Biochemist: The target is a DUF4160 domain-containing protein from Cytophagales: MPRVLTIQGYIFYFFAADCAERAHMHVKKGDASGKLWIKPDIAVFYLKGFKQKEKRQLLKLAEENIAQLTEYWDAYCNN

The starting design is a nanobody: QVQLAESGGGLVQPGGSLRLSCSASGGTSSIGIMGWYRQAPGKQRELVASILVIGSGATNYADSVKGRFTISRDNVEKRVYLEMNNLKPEDTAVYYCNALGGGREYWGQGTQVTVSS

Predicted complex (target, then binder):
């Protein structure tokens, strides 16, 4: 399970088999988990177990780090 | 088929340093990400560090090793390195090289790092 970024307790990652899907990142913190589409723009697929403040925080972090998230996806799936 | 070979593990005293090396061979043109994971007895394998071996060269580190470990790359020789400084007993583990690309994941055989008085 490749981990792309760990920041403020949020872990952004993808699964090895994910390349057939639209570009995305899974995110987790503790028991909370979710999935974000990252192309063409960041969009929530689902978020489970996050508080409303945590949802805003993780989306802000994904936006701030979108270049690294996209670069890792492309280096794995599209290289 | 990509093959990964680790070297540089060993026994070192607390506060010491080691440098791990991983070479990739075989069909390596699709490899875009390389890194190091570790597994201590009774624990799950955890990411230590990763680096893009294409593009920007962006790196990612586990919080427990930031400031002490440095990952670097040599794309001409198809190698990555982990420079480990200020080693602590809790760094004792088997360290595995990892490579990702073309939708595939590859692992080395592992090299033992033991930090003990």
């Amino acid at each position: 399970m490749p981990r792309v970024l760990t920041i403020q307790g949020y872990i952004f990652y993808f699964f090895a088999a994910d390349c057939a899907e639209r570009a995305h990142m899974h995110v987790k913190k503790g028991d909370a988990s979710g999935k974000l589409w990252i192309k063409p723009d960041i969009a929530v697929f689902y978020l489970k177990g996050f508080k409303q403040k945590e949802k805003r925080q993780l989306l802000k972090l994904a936006e701030e780090n979108i270049a690294q998230l996209t670069e890792y996806w492309d280096a794995y799936c599209n290289n | 088929q990509v093959q990964l070979a680790e070297s540089g593990g060993g026994l070192v005293q607390p506060g010491g340093s080691l440098r791990l090396s991983c070479s990739a061979s075989g069909g390596t043109s699709s490899i875009g990400i390389m890194g190091w994971y570790r597994q201590a007895p009774g624990k799950q394998r955890e990411l230590v560090a990763s680096i893009l071996v294409i593009g920007s060269g962006a790196t990612n580190y586990a919080d427990s090793v930031k400031g002490r470990f440095t990952i670097s790359r040599d794309n001409v020789e198809k190698r990555v390195y982990l420079e480990m400084n200020n080693l602590k007993p809790e760094d004792t583990a088997v360290y595995y090289c990892n490579a990702l690309g073309g939708g595939r994941e590859y692992w080395g055989q592992g090299t033992q790092v033991t930090v003990s008085s």

How does it sit on the target?

Structural biologist: All the structures and outcomes here are computed predictions, with no binding measurements behind them. Numbering runs sequentially along each chain, without an antibody scheme.

The binder's loops gather around a target helix. Ile33 in CDR1 and Leu52 and Ile54 in CDR2 together cover target Glu71, Tyr72, Ala75 and the trailing Asn79. Binder Ser50 and Ser56 hydrogen-bond to target Tyr72 and Glu71, respectively. In CDR3, Leu100 lies against target Pro2 and Tyr76, while the backbone of Gly102 and Gly103 bonds to that tyrosine. Framework residues Leu47 and Asn60 meet the target's N-terminal segment.

Biochemist: Should G103R, in CDR3, go into the affinity-maturation round?

Structural biologist: Yes; it is predicted to boost binding. Arginine keeps the glycine's backbone hydrogen bonds to target Tyr76, rests against target Cys19 and Cys77, and bonds to the Cys77 backbone. Reaching this extra surface probably explains the gain, though hydrogen bonds also shift elsewhere. This variant becomes the incumbent, the best design so far and the basis for comparison.

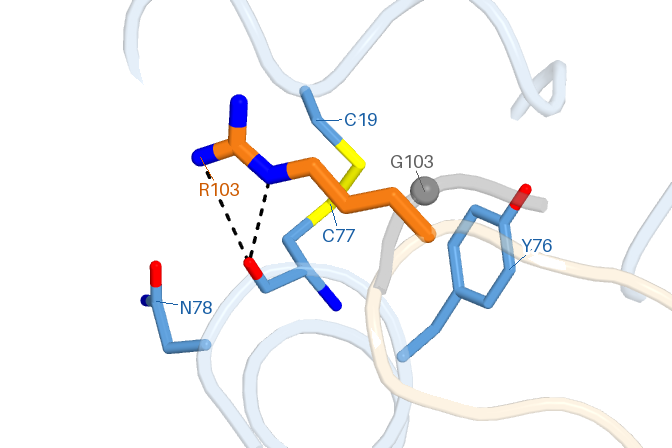
G103R near target Cys19, Tyr76, Cys77 and Asn78, with the old side chain gray, the new one orange and target residues blue. Dashes in these pictures mark polar contacts in a single prediction; a bond that most other predictions lack is treated as absent in the text.

Biochemist: Does L52I, in CDR2, make this a better binder?

Structural biologist: No, a worse one in the prediction, so Leu52 stays. Either side chain contacts target Glu71 and Tyr72, but binder Ser50 and Ala58 lose their backbone hydrogen bonds to Tyr72. Isoleucine branches closer to the backbone, which may disturb the loop's fit.

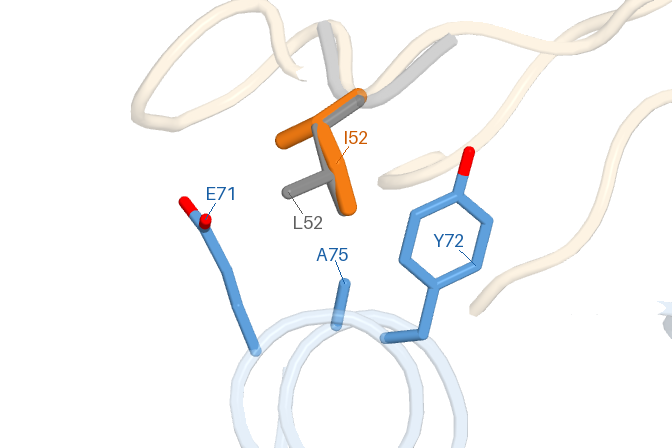
L52I beside target Glu71, Tyr72 and Ala75.

Biochemist: Is binding lower or higher after I33R, in CDR1?

Structural biologist: Predicted binding is much lower. Binder Ile33 sits against target Tyr72 and Ala75, whereas the arginine variant cannot be placed reliably. My inference is that a long, charged side chain suits this hydrophobic patch poorly.

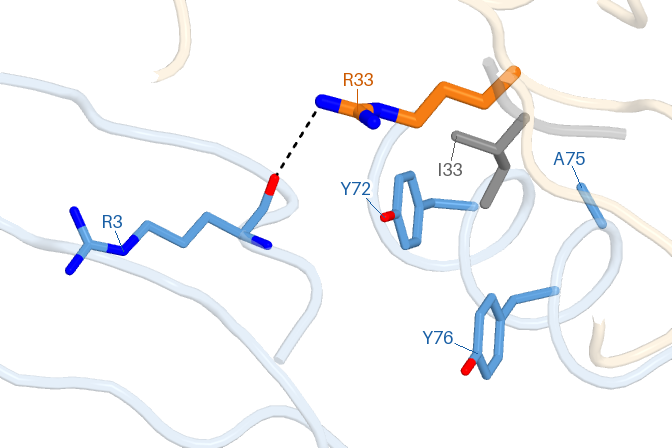
I33R with target Arg3, Tyr72, Ala75 and Tyr76.

Biochemist: Should I31L, L52I and G102K go into maturation together?

Structural biologist: No; they are expected to undermine binding severely. Binder Leu31 gains a backbone hydrogen bond to target Asn79, which isoleucine only grazes. Binder Lys102 also reaches Asn79 and keeps the backbone bond to target Tyr76. Binder Ile52 retains the leucine's contacts, but nearby Ser50 again loses its backbone bond to target Tyr72. L52I is unfavorable alone, but the contacts don't explain the larger drop.

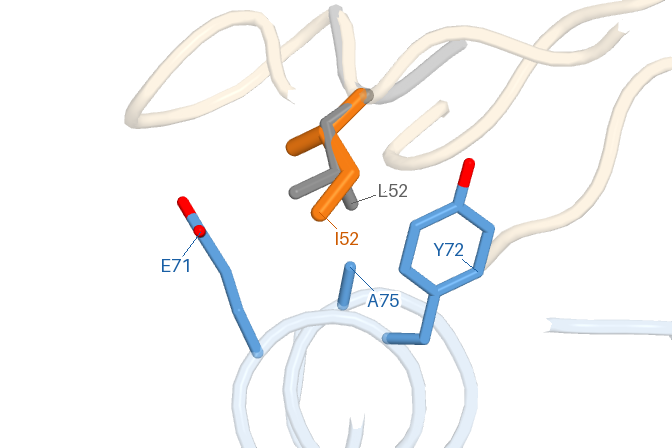
L52I, one of this variant's replacements, with target Glu71, Tyr72 and Ala75.

Biochemist: Do I31F, A58N and R103A make a better binder?

Structural biologist: No, a far worse one is predicted, with no dependable binding orientation. Alanine is presumably too short to reproduce the arginine's contacts with target Cys19 and Cys77, and A58N alters a residue lying against target Gln68. With I31F changing too, no single replacement can take the blame.

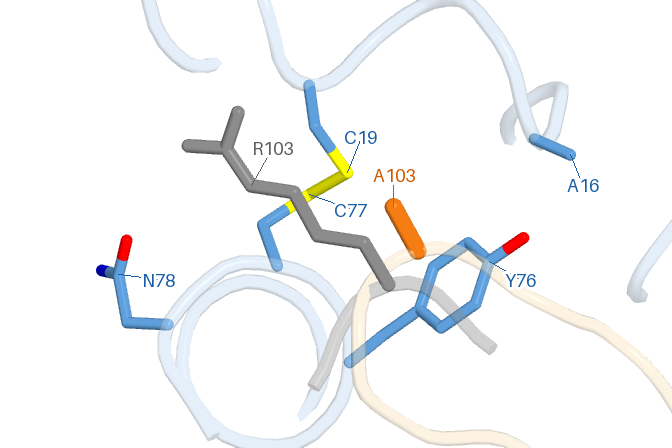
R103A with target Ala16, Cys19, Tyr76, Cys77 and Asn78.

Biochemist: Is binding lower or higher after G32A, S56P and A58Y?

Structural biologist: Lower, as modelled. Binder Ala32 gains packing against target Ala75, and Tyr58 extends beyond target Gln68 to Ala67 and Glu71. But binder Pro56 trades the serine's hydrogen bonds to Glu71 for simple contact; proline has neither a hydroxyl nor a backbone NH. Some backbone bonds to target Tyr72 and Tyr76 also disappear, so the lost bonding may outweigh the added packing.

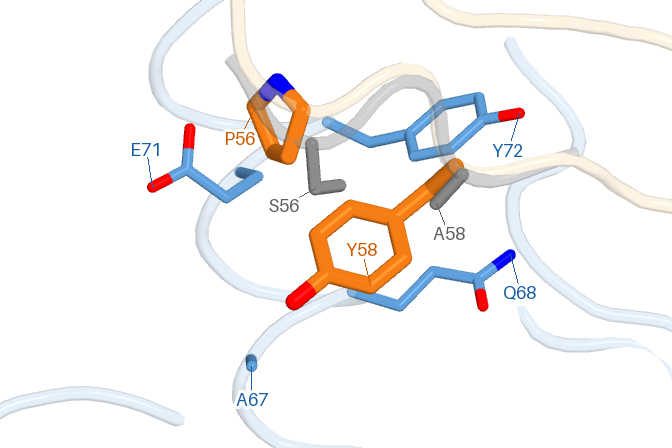
A58Y and S56P with target Ala67, Gln68, Glu71 and Tyr72.

Biochemist: Should G55Y, in CDR2, go into the maturation round?

Structural biologist: Yes; it improves computed binding. Glycine only brushes target Glu71, whereas tyrosine lies across Glu71, Asp74 and Ala75 on the target helix. The broad ring probably helps by covering more surface while the other contacts hold. The incumbent now carries Tyr55 and Arg103.

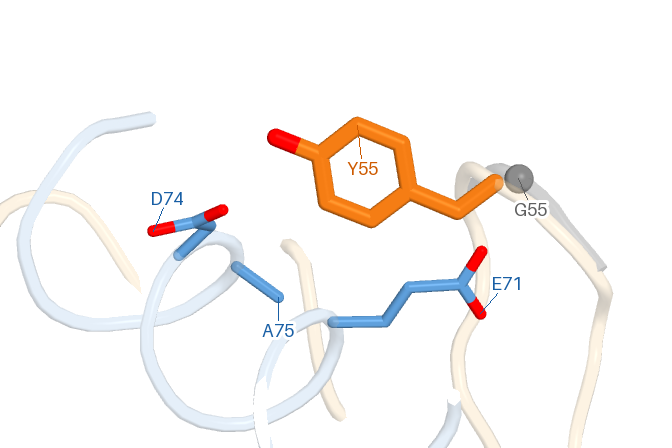
G55Y beside target Glu71, Asp74 and Ala75.

Biochemist: Do Y55S, G102K and E105D improve the binder?

Structural biologist: No, predicted binding is far worse. Binder Ser55 exchanges the ring's packing for a hydrogen bond to target Glu71. In CDR3, Lys102 touches target Asn79 but loses the backbone bond to target Tyr76, and Arg103 shifts its packing from target Cys77 to Tyr76. Binder Asp105 bonds to Tyr76, where glutamate only skims target Met1. The new contacts apparently cannot cover the losses, though the individual effects are unresolved.

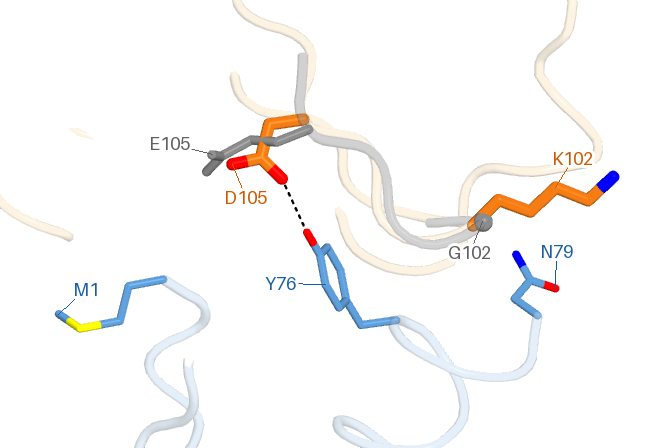
G102K and E105D with target Met1, Tyr76 and Asn79.

Biochemist: Is binding lower or higher after S29L, in CDR1?

Structural biologist: Neither; the prediction is essentially the same. Both side chains scarcely reach target Asn79, so leucine seems to have nothing to bury itself against. The incumbent keeps Ser29.

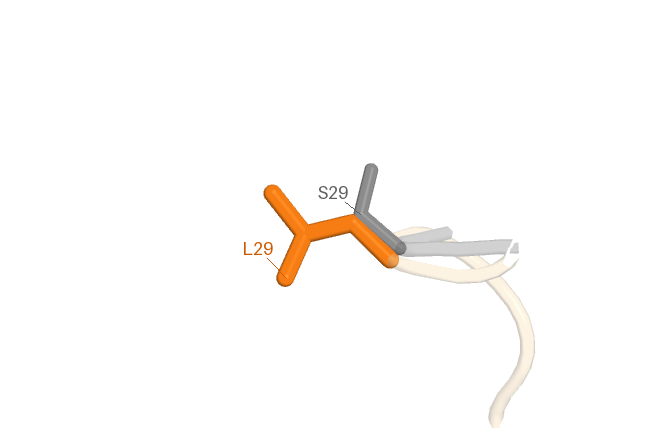
S29L, with no target residue close enough to be drawn.

Biochemist: Should the reversal R103G go into maturation?

Structural biologist: No; it is predicted to weaken binding. The backbone bonds to target Tyr76 survive, but the contacts with target Cys19 and Cys77 vanish. Binder Ile31 and Asn60 regain hydrogen bonds to target Asn79 and Val4, respectively, apparently without compensating. That supports a role for the arginine side chain, which stays.

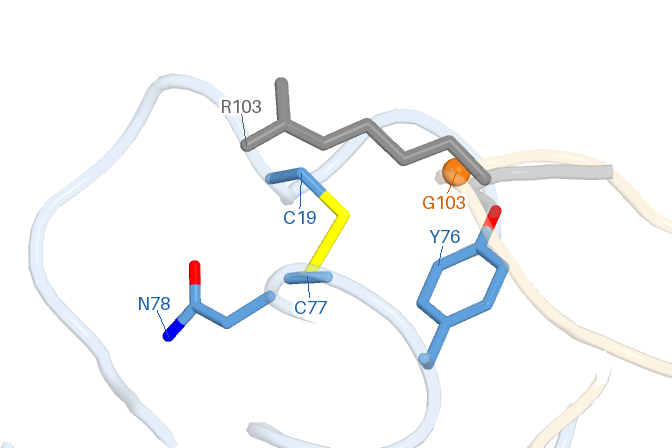
R103G near target Cys19, Tyr76, Cys77 and Asn78.

Biochemist: Does Y55D make this a better binder?

Structural biologist: No, a much worse one in the model. The ring's packing along the helix is gone, and a negative charge now sits close to target Glu71. Repulsion probably compounds the loss of contact.

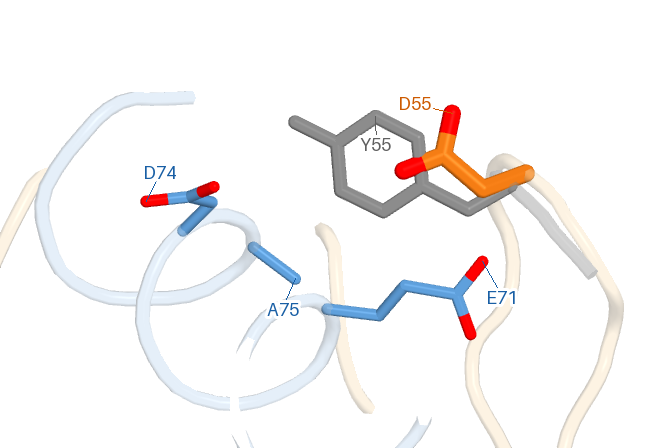
Y55D beside target Glu71, Asp74 and Ala75.

Biochemist: Is binding lower or higher after I51L, in CDR2?

Structural biologist: Neither; it is expected to stay about level. Either residue makes only glancing contact with target Tyr72. Binder Ala58 loses its backbone bond to that tyrosine at no evident cost. The incumbent is unchanged.

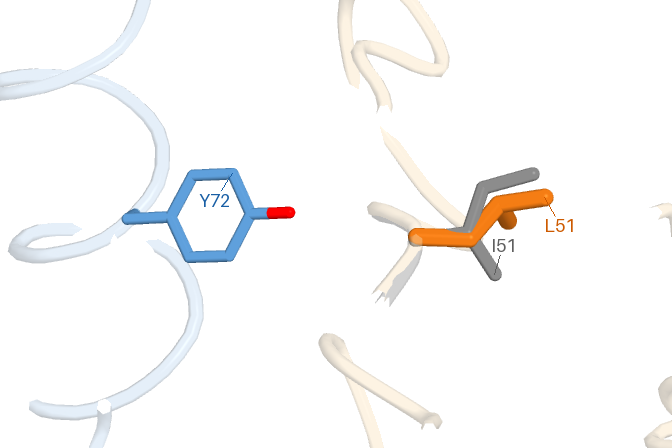
I51L near target Tyr72.

Biochemist: Should I54V, Y55N and R103Y go into the maturation round?

Structural biologist: No; predicted binding falls sharply, and the complex is too uncertain to read new contacts from. In the incumbent, Ile54 meets target Ala75 and Asn79, Tyr55 covers the helix, and Arg103 reaches target Cys19 and Cys77. Disturbing all of these at once may remove too much support.

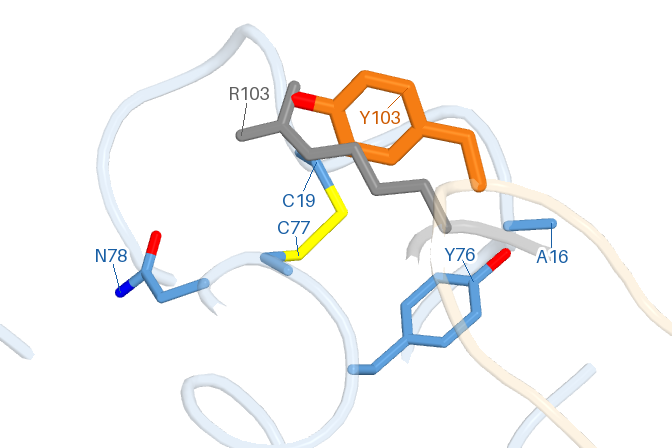
R103Y with target Ala16, Cys19, Tyr76, Cys77 and Asn78.

Biochemist: Do S50I, I51M and T59S, all in CDR2, make a better binder?

Structural biologist: Yes, in the prediction they do. Binder Ile50 gives up the serine's side-chain hydrogen bond to target Tyr72, keeps the backbone one, and nestles against target Pro2 and Tyr72. Binder Met51 remains peripheral, and Ser59 loses the threonine's backbone bond to target Gln68. Elsewhere in the binder, Ile33 reaches target Tyr76, Leu52 gains a backbone bond to Tyr72, and Asn60 bonds to target Thr6. Hydrophobic filling by Ile50 is a plausible cause, but it isn't isolated. All three join the incumbent.

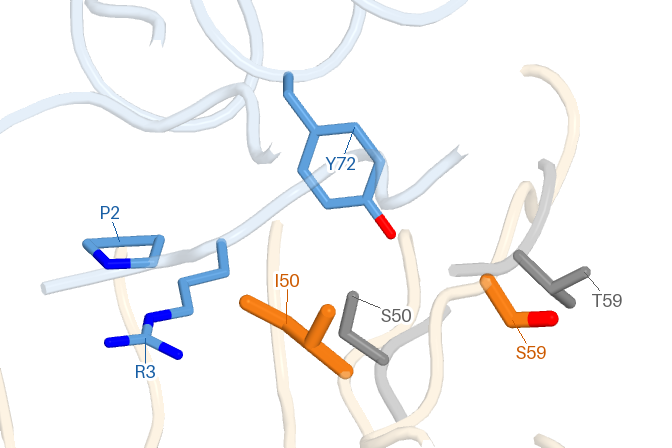
S50I and T59S with target Pro2, Arg3 and Tyr72.

Biochemist: Is binding lower or higher after I31V, A58G and L100G?

Structural biologist: Far lower, as computed. Binder Val31 stays marginal, Gly58 loses the alanine's contact with target Gln68, and Gly100 loses the leucine's packing against target Pro2 and Tyr76. Hydrogen bonds rearrange too, with some appearing at target Met1 and others breaking. The glycines may leave gaps and loosen their loops.

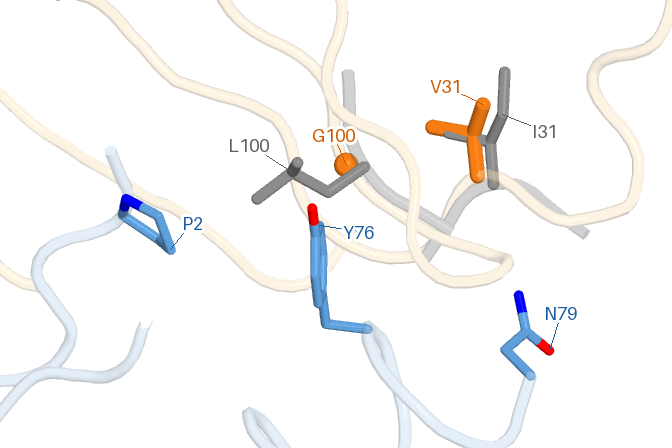
L100G and I31V with target Pro2, Tyr76 and Asn79.

Biochemist: Should L100G alone go into maturation?

Structural biologist: No; it is expected to reduce binding. Packing against target Pro2 and Tyr76 is again lost, and binder Ile50 also parts from Pro2. Binder Tyr37 and Trp107 pick up target Met1, seemingly a poor substitute. The drop is smaller than with I31V and A58G included, suggesting that one or both add a cost there.

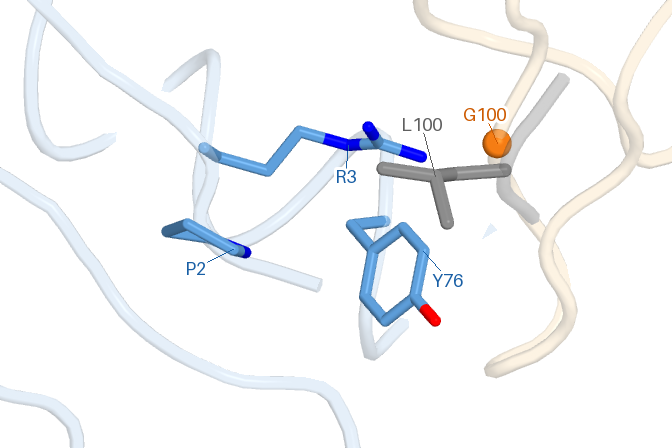
L100G near target Pro2, Arg3 and Tyr76.

Biochemist: Does I33L, in CDR1, make this a better binder?

Structural biologist: No, a far worse one by prediction. Leucine keeps contact with target Tyr72 and Ala75 but misses Tyr76. Binder Ile50 also loses its packing against target Pro2 and Tyr72, and binder Leu52 its backbone bond to Tyr72. Since leucine and isoleucine are hydrophobic isomers, shape seems to be what matters.

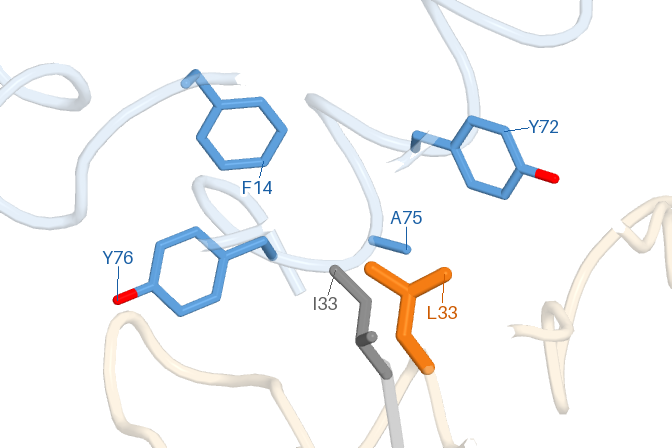
I33L with target Phe14, Tyr72, Ala75 and Tyr76.

Biochemist: Is binding lower or higher after S30H, also in CDR1?

Structural biologist: Neither; modelled binding is about the same. Both residues bond to target Asn79 through their backbone, which may explain the tolerance. Binder Ser56 loses its backbone bond to target Glu71 without a clear penalty. The incumbent keeps Ser30.

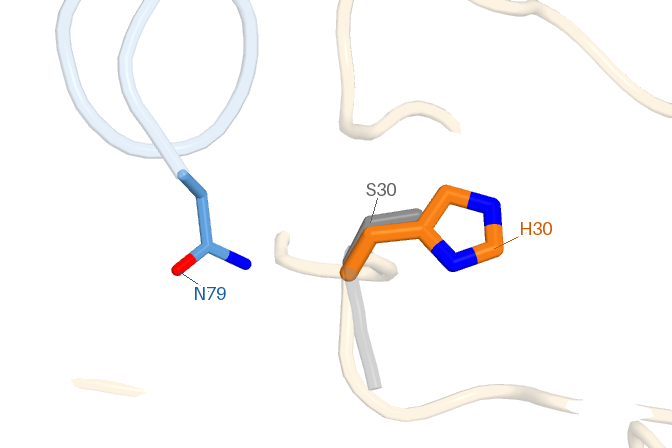
S30H beside target Asn79.

Biochemist: Should L100V, in CDR3, go into the maturation round?

Structural biologist: No; it is predicted to undermine binding badly. The shorter valine still meets target Tyr76 but no longer reaches Pro2. Binder Ile33 loses Tyr76, Ile50 loses Pro2, and Leu52 loses its backbone bond to target Tyr72. Leucine's reach appears to hold this cluster together, although the contacts don't clearly explain why valine costs more than glycine.

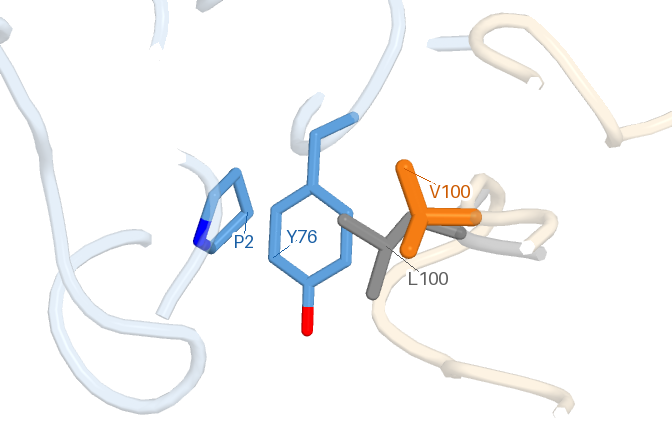
L100V near target Pro2 and Tyr76.

Biochemist: Which design comes out best overall?

Structural biologist: The incumbent carrying S50I, I51M, G55Y, T59S and G103R. It is predicted to bind far better than the starting design, and its interface is modelled with confidence. Its sequence is: QVQLAESGGGLVQPGGSLRLSCSASGGTSSIGIMGWYRQAPGKQRELVAIMLVIYSGASNYADSVKGRFTISRDNVEKRVYLEMNNLKPEDTAVYYCNALGGRREYWGQGTQVTVSS

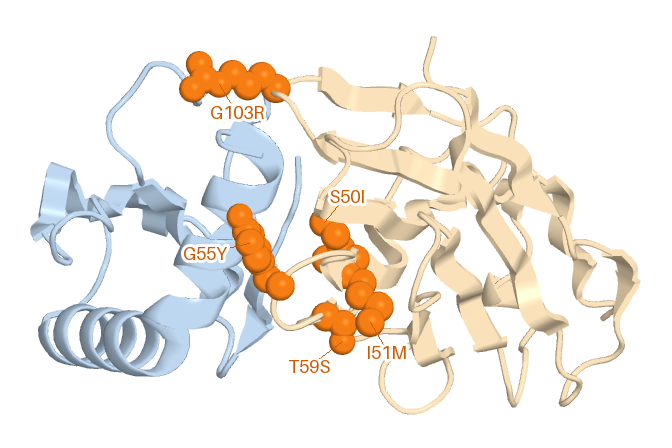
The whole final complex, with the target pale blue, the binder pale orange and side chains that differ from the start as orange spheres.

Biochemist: So what does this target want from a binder?

Structural biologist: The predictions favor a closely fitted hydrophobic cluster around target Pro2, Tyr72, Ala75 and Tyr76. On the binder, that means isoleucine at 33 and leucine at 52 and 100, where even close chemical relatives fare worse. Ile50 belongs to that cluster too, though its benefit is seen only alongside Met51 and Ser59.

Around the cluster, they favor larger side chains that reach additional surface: tyrosine at binder position 55, across target Glu71, Asp74 and Ala75, and arginine at 103, against target Cys19 and Cys77. The best design also keeps hydrogen bonds from its CDR3 backbone to target Tyr76, from Ser56 to target Glu71, and from Asn60 to the target's N-terminal segment.

They argue against arginine at binder position 33, a negative charge at 55, a shorter side chain at 100, and altered branching at 33 or 52. The single replacements at binder positions 29, 30 and 51, whose side chains hardly engage the target, leave predicted binding essentially unchanged.